# Editing a minibinder against a Ferrovum UPF0125 protein

The target was the UPF0125 protein G3I08_09960 from Ferrovum.

Target sequence: MDVTVVYALPEHQFIRKVRVSDTALIADALAASGVLEKYPDIDWAREAIGVWGRVRSLTTPLRPGDRVEIYRPRQVDPKAQRRSRLKSS

Starting binder sequence: SAEVRRALFEFREDLALYLAFLRVLRELLARRGSSREKIRKVLKQVRKFRRYSKETMREFLRAAYGEAEEGRELARMIDEMIEELFEEVMRQ

Co-folded model of the target and the binder:
């Protein structure tokens, strides 16, 4: 199946359409897109990643045509992500 | 318990990302002419996710799957895969 990986940066976007297996997860799309090797200095464990505007686990199965999005705090809006929504227990 | 579920979720996230970086590293090593600097940076990411000892990793898998055969087998498979890939990388 084909999916798109998008990483929005202040001045440009990383956009790659990749072919992945029918059983692929979000993590597989990241590996196939080349984004991990293009930005190897990023602390990827801290990045929020999702599909169609919603943060998802890296082990979320993909569907054909999914748009995988890598979310960063924007320069104008970094404070909007100050409180993590991932706190649990 | 909620603590075990949270630990398993965080471990699955780390494992998924670690395997993604191992896949990228394998591709870089297979590709002729790959930049040594890029390989080194990707290897640094792989090593970052190996900061847990093998014993700590086994303890997480035991907590998640108990002493069940499936949990022990999964732990062994992960260890072997990690060792094989690190040896392959160090050979390059």
């Amino acid at each position: 199946m084909d999916v798109t990986v998008v990483y929005a940066l202040p001045e440009h976007q990383f956009i790659r359409k990749v072919r992945v297996s029918d059983t692929a997860l979000i993590a597989d799309a990241l590996a196939a897109s080349g984004v991990l090797e293009k930005y190897p200095d990023i602390d990827w464990a801290r990045e929020a990643i999702g599909v169609w505007g919603r943060v998802r686990s890296l082990t979320t199965p993909l569907r054909p045509g999914d748009r995988v999005e890598i979310y960063r705090p924007r320069q104008v809006d970094p404070k909007a992500q100050r409180r993590s929504r991932l706190k649990s227990s | 318990s909620a603590e075990v579920r949270r630990a398993l979720f965080e471990f699955r996230e780390d494992l998924a990302l670690y395997l993604a970086f191992l896949r990228v590293l394998r591709e870089l090593l297979a590709r002729r002419g790959s930049s040594r600097e890029k390989i080194r940076k990707v290897l640094k990411q792989v090593r970052k996710f190996r900061r847990y000892s093998k014993e700590t990793m086994r303890e997480f898998l035991r907590a998640a799957y108990g002493e069940a055969e499936e949990g022990r087998e999964l732990a062994r498979m992960i260890d072997e895969m990690i060792e094989e890939l690190f040896e392959e990388v160090m050979r390059q």

Every structure and outcome here came from computer prediction, not from an assay.

Step 1. E73->R reversed a charge on the binder's third helix, where the glutamate had no steady contact with the target. The calculation favored the edit over the starting design, and the variant became the reference, the design on which edits were built and judged. The arginine made no steady contact either, and binder F49 lost its contact with target A45, so the interface did not explain the gain.

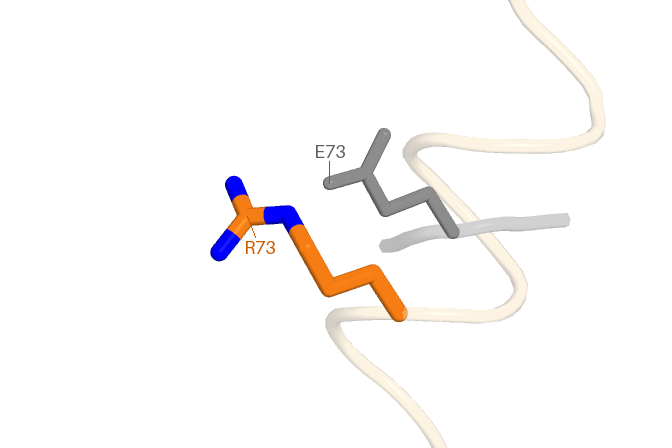
The E73->R edit, with the old side chain in gray and the new one in orange; target residues, otherwise blue, are too distant to appear. Here and below, any dashes link polar atoms that lie close in one sampled model; some don't hold up in repeat predictions, and the text doesn't count them.

Step 2. F21->P replaced a ring on the binder's first helix that rested against target L36 and W44. The result was a large predicted loss, and the reference stood. The variant could not be placed confidently on the target. Proline probably did double damage, removing a broad hydrophobic surface and interrupting the helix's backbone hydrogen bonds.

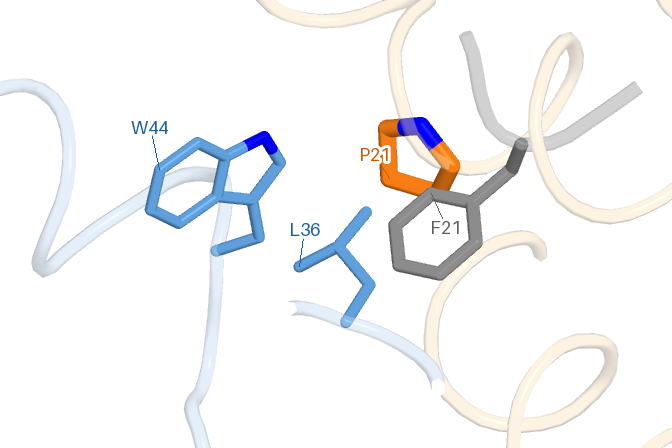
F21->P beside target L36 and W44.

Step 3. K41->R changed a second-helix lysine that touched target P40 and D41 and formed a salt bridge with the latter. The variant was predicted to bind more weakly and was dropped. Arginine kept the P40 contact but lost D41, suggesting that its broader charged group fitted this spot less well.

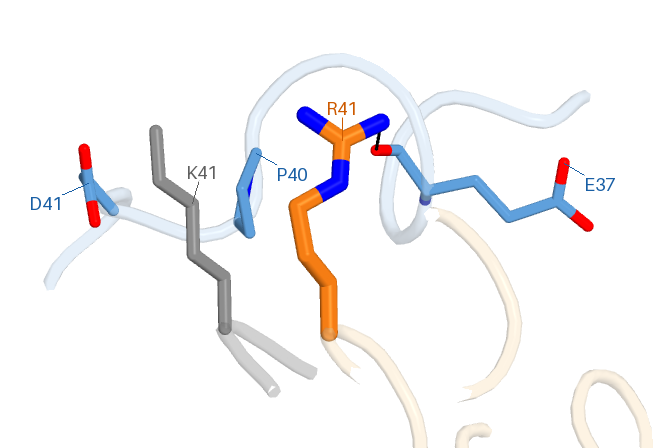
K41->R with target E37, P40 and D41.

Step 4. Q45->L replaced a second-helix glutamine that hydrogen-bonded to the target backbone at P40 and I42. The calculation strongly disfavored it, so glutamine stayed. No reliable binding arrangement emerged. Leucine's side chain cannot make hydrogen bonds, and it may have covered polar backbone groups without giving them a partner.

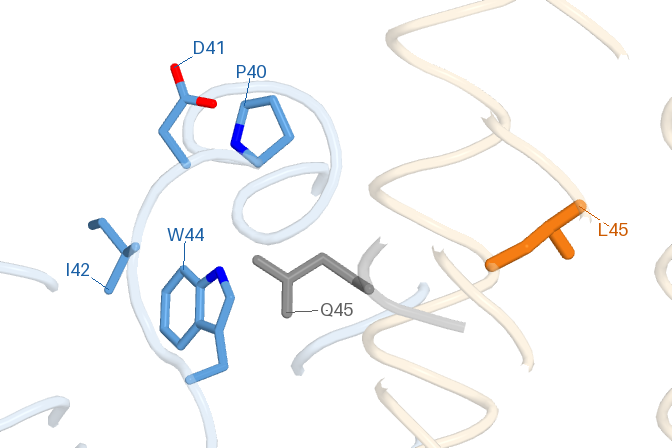
Q45->L overlaid on the earlier design's pose, near target P40, D41, I42 and W44.

Step 5. V24->M lengthened a first-helix side chain nestled against target A31, L36 and E37. Predicted binding was much weaker, and the edit was discarded. The binder's placement became uncertain, perhaps because a space suited to compact valine could not hold methionine.

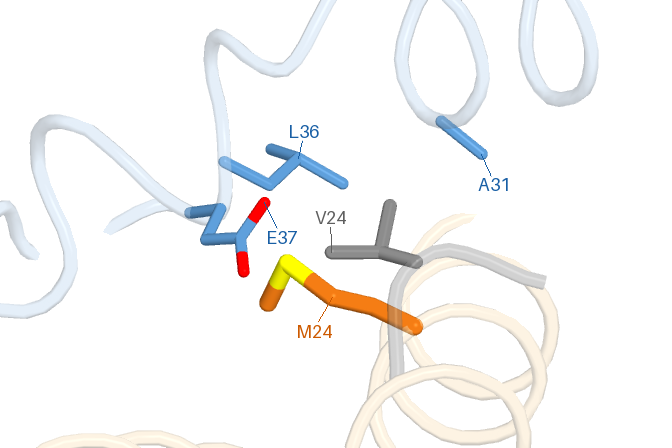
V24->M among target A31, L36 and E37.

Step 6. L28->A trimmed a first-helix leucine that leaned on target E37. This brought a large predicted loss and left the reference unchanged. There was no dependable model of the complex, but alanine was probably too short to cover the nonpolar stem of that glutamate.

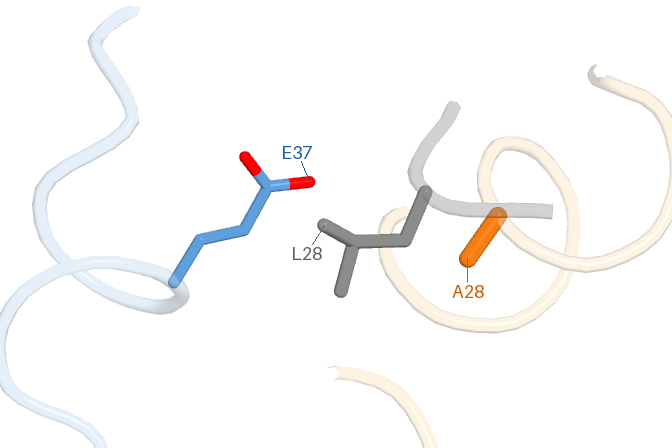
L28->A next to target E37.

Step 7. A20->L enlarged a first-helix alanine that touched target A27. The variant was strongly disfavored by the calculation and set aside. It had no convincing docked position. The helix likely ran so close to the target here that extra bulk pushed the surfaces apart.

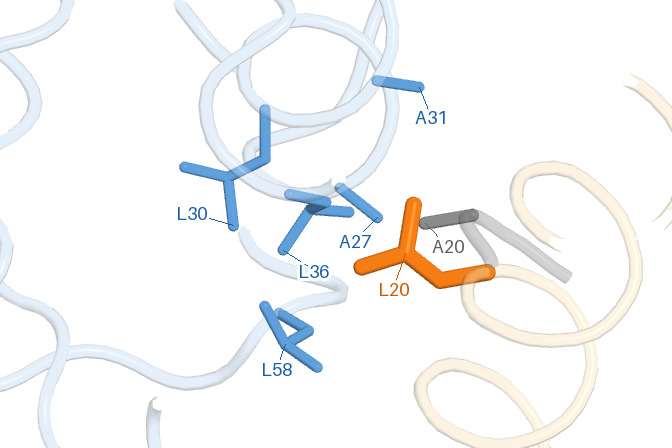
A20->L with target A27, L30, A31, L36 and L58.

Step 8. E13->L replaced a first-helix glutamate that lay against target S57 and L58, hydrogen-bonding to S57 and to the backbone of L58. The variant was predicted to bind far more weakly and was not kept. Its contacts could not be established, but leucine presumably had no way to replace those polar interactions.

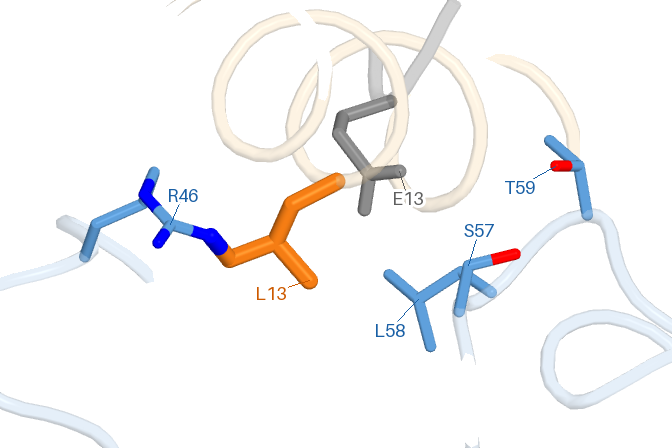
E13->L near target R46, S57, L58 and T59.

Step 9. Q45->N shortened by one carbon the binder side chain that hydrogen-bonded to the backbone of target P40 and I42. This was a predicted gain, and N45 joined R73 in the reference. Asparagine kept only the bond to P40, while binder V42 gained a contact with target E37. The shorter amide may have let the helix settle closer while preserving a hydrogen bond that leucine could not offer.

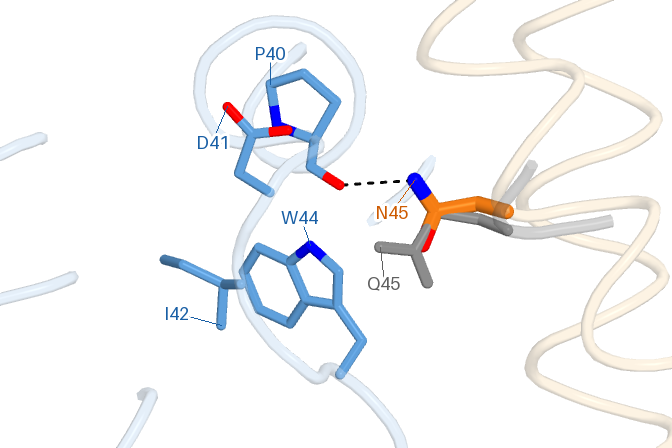
Q45->N with target P40, D41, I42 and W44.

Step 10. E59->L removed a negative charge from the binder's second helix, at a position with no consistent target contact. The calculation disfavored the edit, and glutamate was retained. Leucine also found no steady partner, so direct contacts left the loss unexplained.

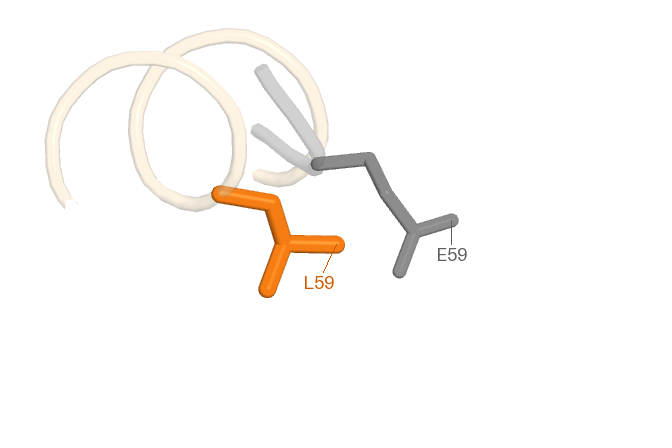
E59->L, with no target residue near enough to show.

Step 11. E13->M put a flexible, nonpolar side chain in place of the binder glutamate that hydrogen-bonded to target S57 and L58. A large predicted loss ruled it out. As with leucine, the binding arrangement was uncertain, suggesting that flexibility could not make up for the missing carboxylate.

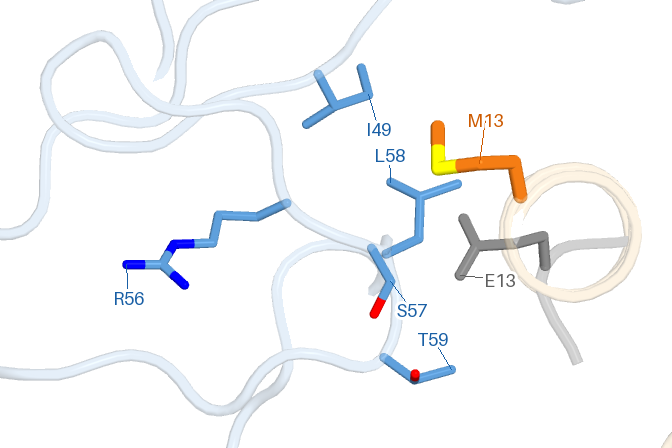
E13->M near target I49, R56, S57, L58 and T59.

Step 12. R23->Q neutralized a first-helix arginine that formed a salt bridge with target D28 and touched A31. The calculation came down heavily against it, and the reference held. No trustworthy complex was obtained. Glutamine is polar but shorter and uncharged, so the lost pairing with D28 was a likely cause.

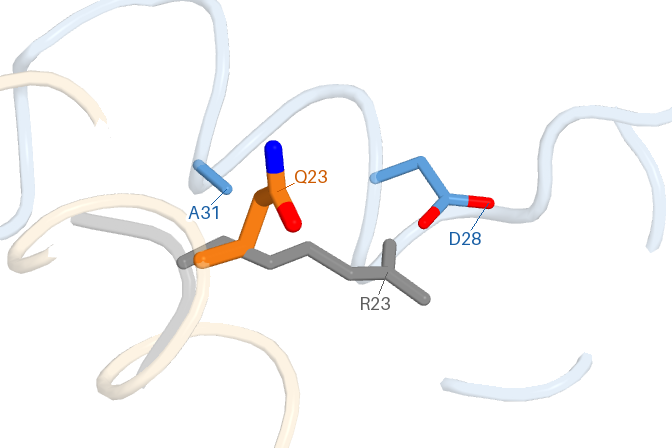
R23->Q overlaid on the earlier design's pose, beside target D28 and A31.

Step 13. A20->M introduced a long, unbranched side chain where the binder's alanine met target A27. Binding was predicted to be much weaker, so alanine remained. The variant could not be positioned reliably. With leucine and methionine both disfavored, size looked a likelier problem than branching.

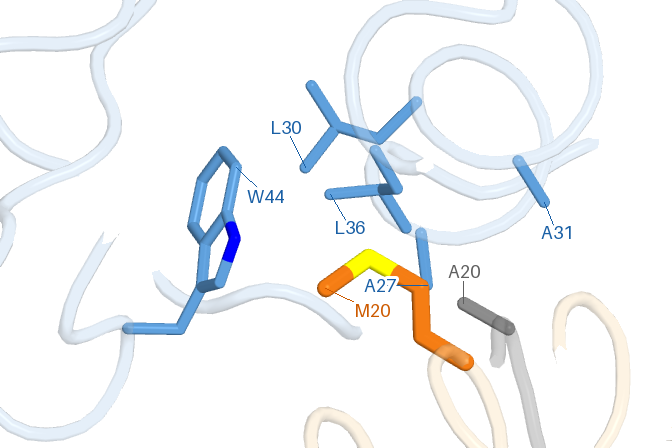
A20->M with target A27, L30, A31, L36 and W44.

Step 14. A20->L again replaced the alanine facing target A27, this time in a binder carrying N45. The predicted loss was again large, and the edit was dropped. Placement remained doubtful, suggesting that the change on the second helix had opened no extra room here.

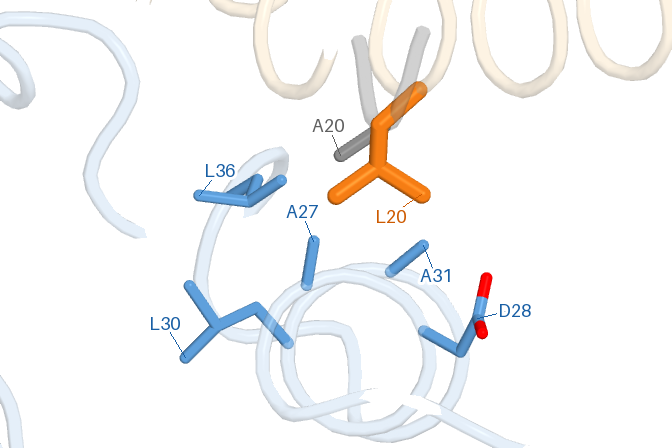
A20->L overlaid on the earlier design's pose, near target A27, D28, L30, A31 and L36.

Step 15. E13->L was also repeated in the N45 binder, removing the glutamate that bonded to target S57 and L58. It was strongly disfavored by the calculation, leaving the reference as it was. Once more no clear binding mode appeared, consistent with a need for polar contacts at this position.

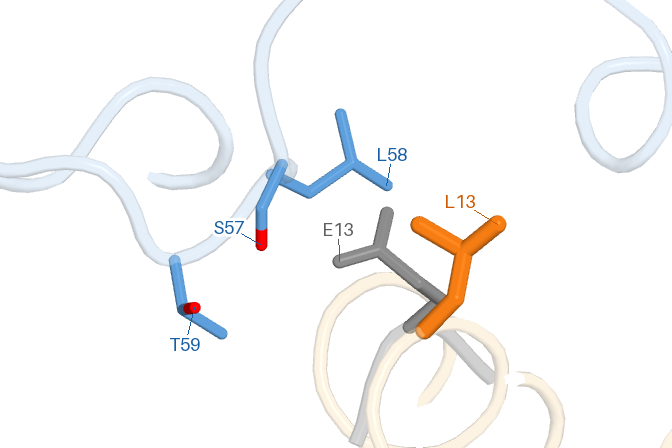
E13->L overlaid on the earlier design's pose, beside target S57, L58 and T59.

Step 16. L28->K placed a positive charge where the binder's leucine rested on target E37. The variant was predicted to bind far more weakly and was discarded. Its position on the target was unresolved. Lysine can pair with glutamate, but this result and the alanine one suggested that the site needed leucine's hydrophobic bulk.

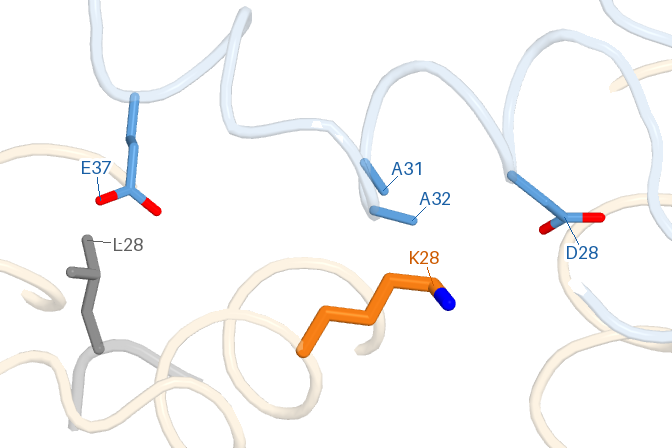
L28->K overlaid on the earlier design's pose, with target D28, A31, A32 and E37.

Step 17. T56->S removed a methyl group from a second-helix threonine that had no steady target contact. The variant was predicted to bind much more tightly and became the reference. Serine made no steady contact itself, but the interface shifted. Binder K48 gained a salt bridge with target D43, and binder F49 came to rest on target W44 and A45. Meanwhile, binder E13 lost its hydrogen bond to target S57, and binder L17 and A20 lost their contacts with target A45 and A27, respectively. The smaller side chain may have acted indirectly, allowing the second helix to seat differently.

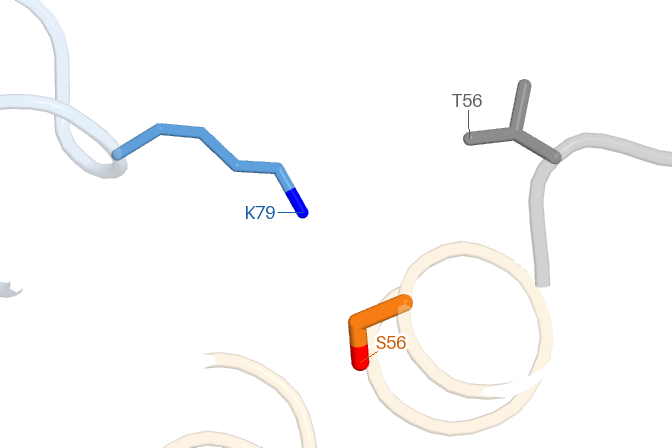
T56->S near target K79, with the old binder overlaid on the new pose.

The best design overall carried E73->R, Q45->N and T56->S. The calculation strongly favored it over the start, and its interface was modelled with confidence.

Final binder sequence: SAEVRRALFEFREDLALYLAFLRVLRELLARRGSSREKIRKVLKNVRKFRRYSKESMREFLRAAYGEAEEGRRLARMIDEMIEELFEEVMRQ

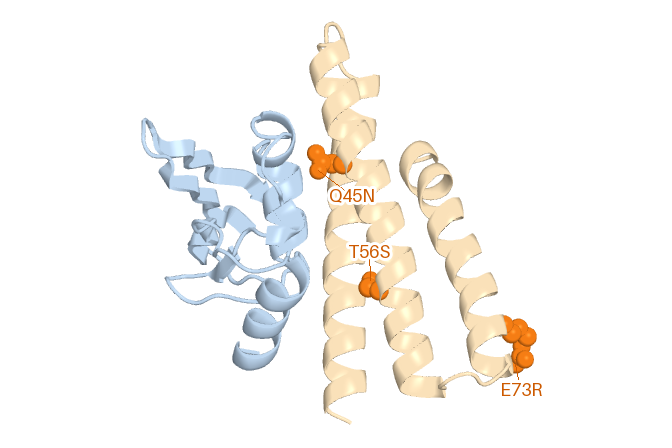
The final complex, with the target in pale blue, the binder in pale orange and binder N45, S56 and R73 as orange spheres.

The predictions favored a closely fitted hydrophobic strip on the binder's first helix: aromatic F21 against target L36 and W44, compact V24 against A31, L36 and E37, and bulky, nonpolar L28 against E37. Binder position 20 did best as a small alanine. Binder L17 and F49 also covered target W44, although neither was edited.

Around that strip, the calculation preferred specific polar partners. These were binder E13 for the target's L58 backbone and R85, binder R23 for target D28, binder K41 for target D41, and the short amide of binder N45 for the target's P40 backbone. In the final model, binder R31 and K38 also paired with target E37, and binder K48 with target D43. Acidic residues faced the target's basic end, with binder E10 and E59 meeting K79 and binder D14 meeting R82. Serine at binder position 56 and arginine at 73 were favored without steady contacts of their own.

The predictions argued against proline at binder position 21, added bulk at 20 or 24, a small or positive residue at 28, and nonpolar replacements at 13, 45 or 59. They also favored keeping the charge at 23, and keeping lysine at 41, where even arginine brought a predicted loss.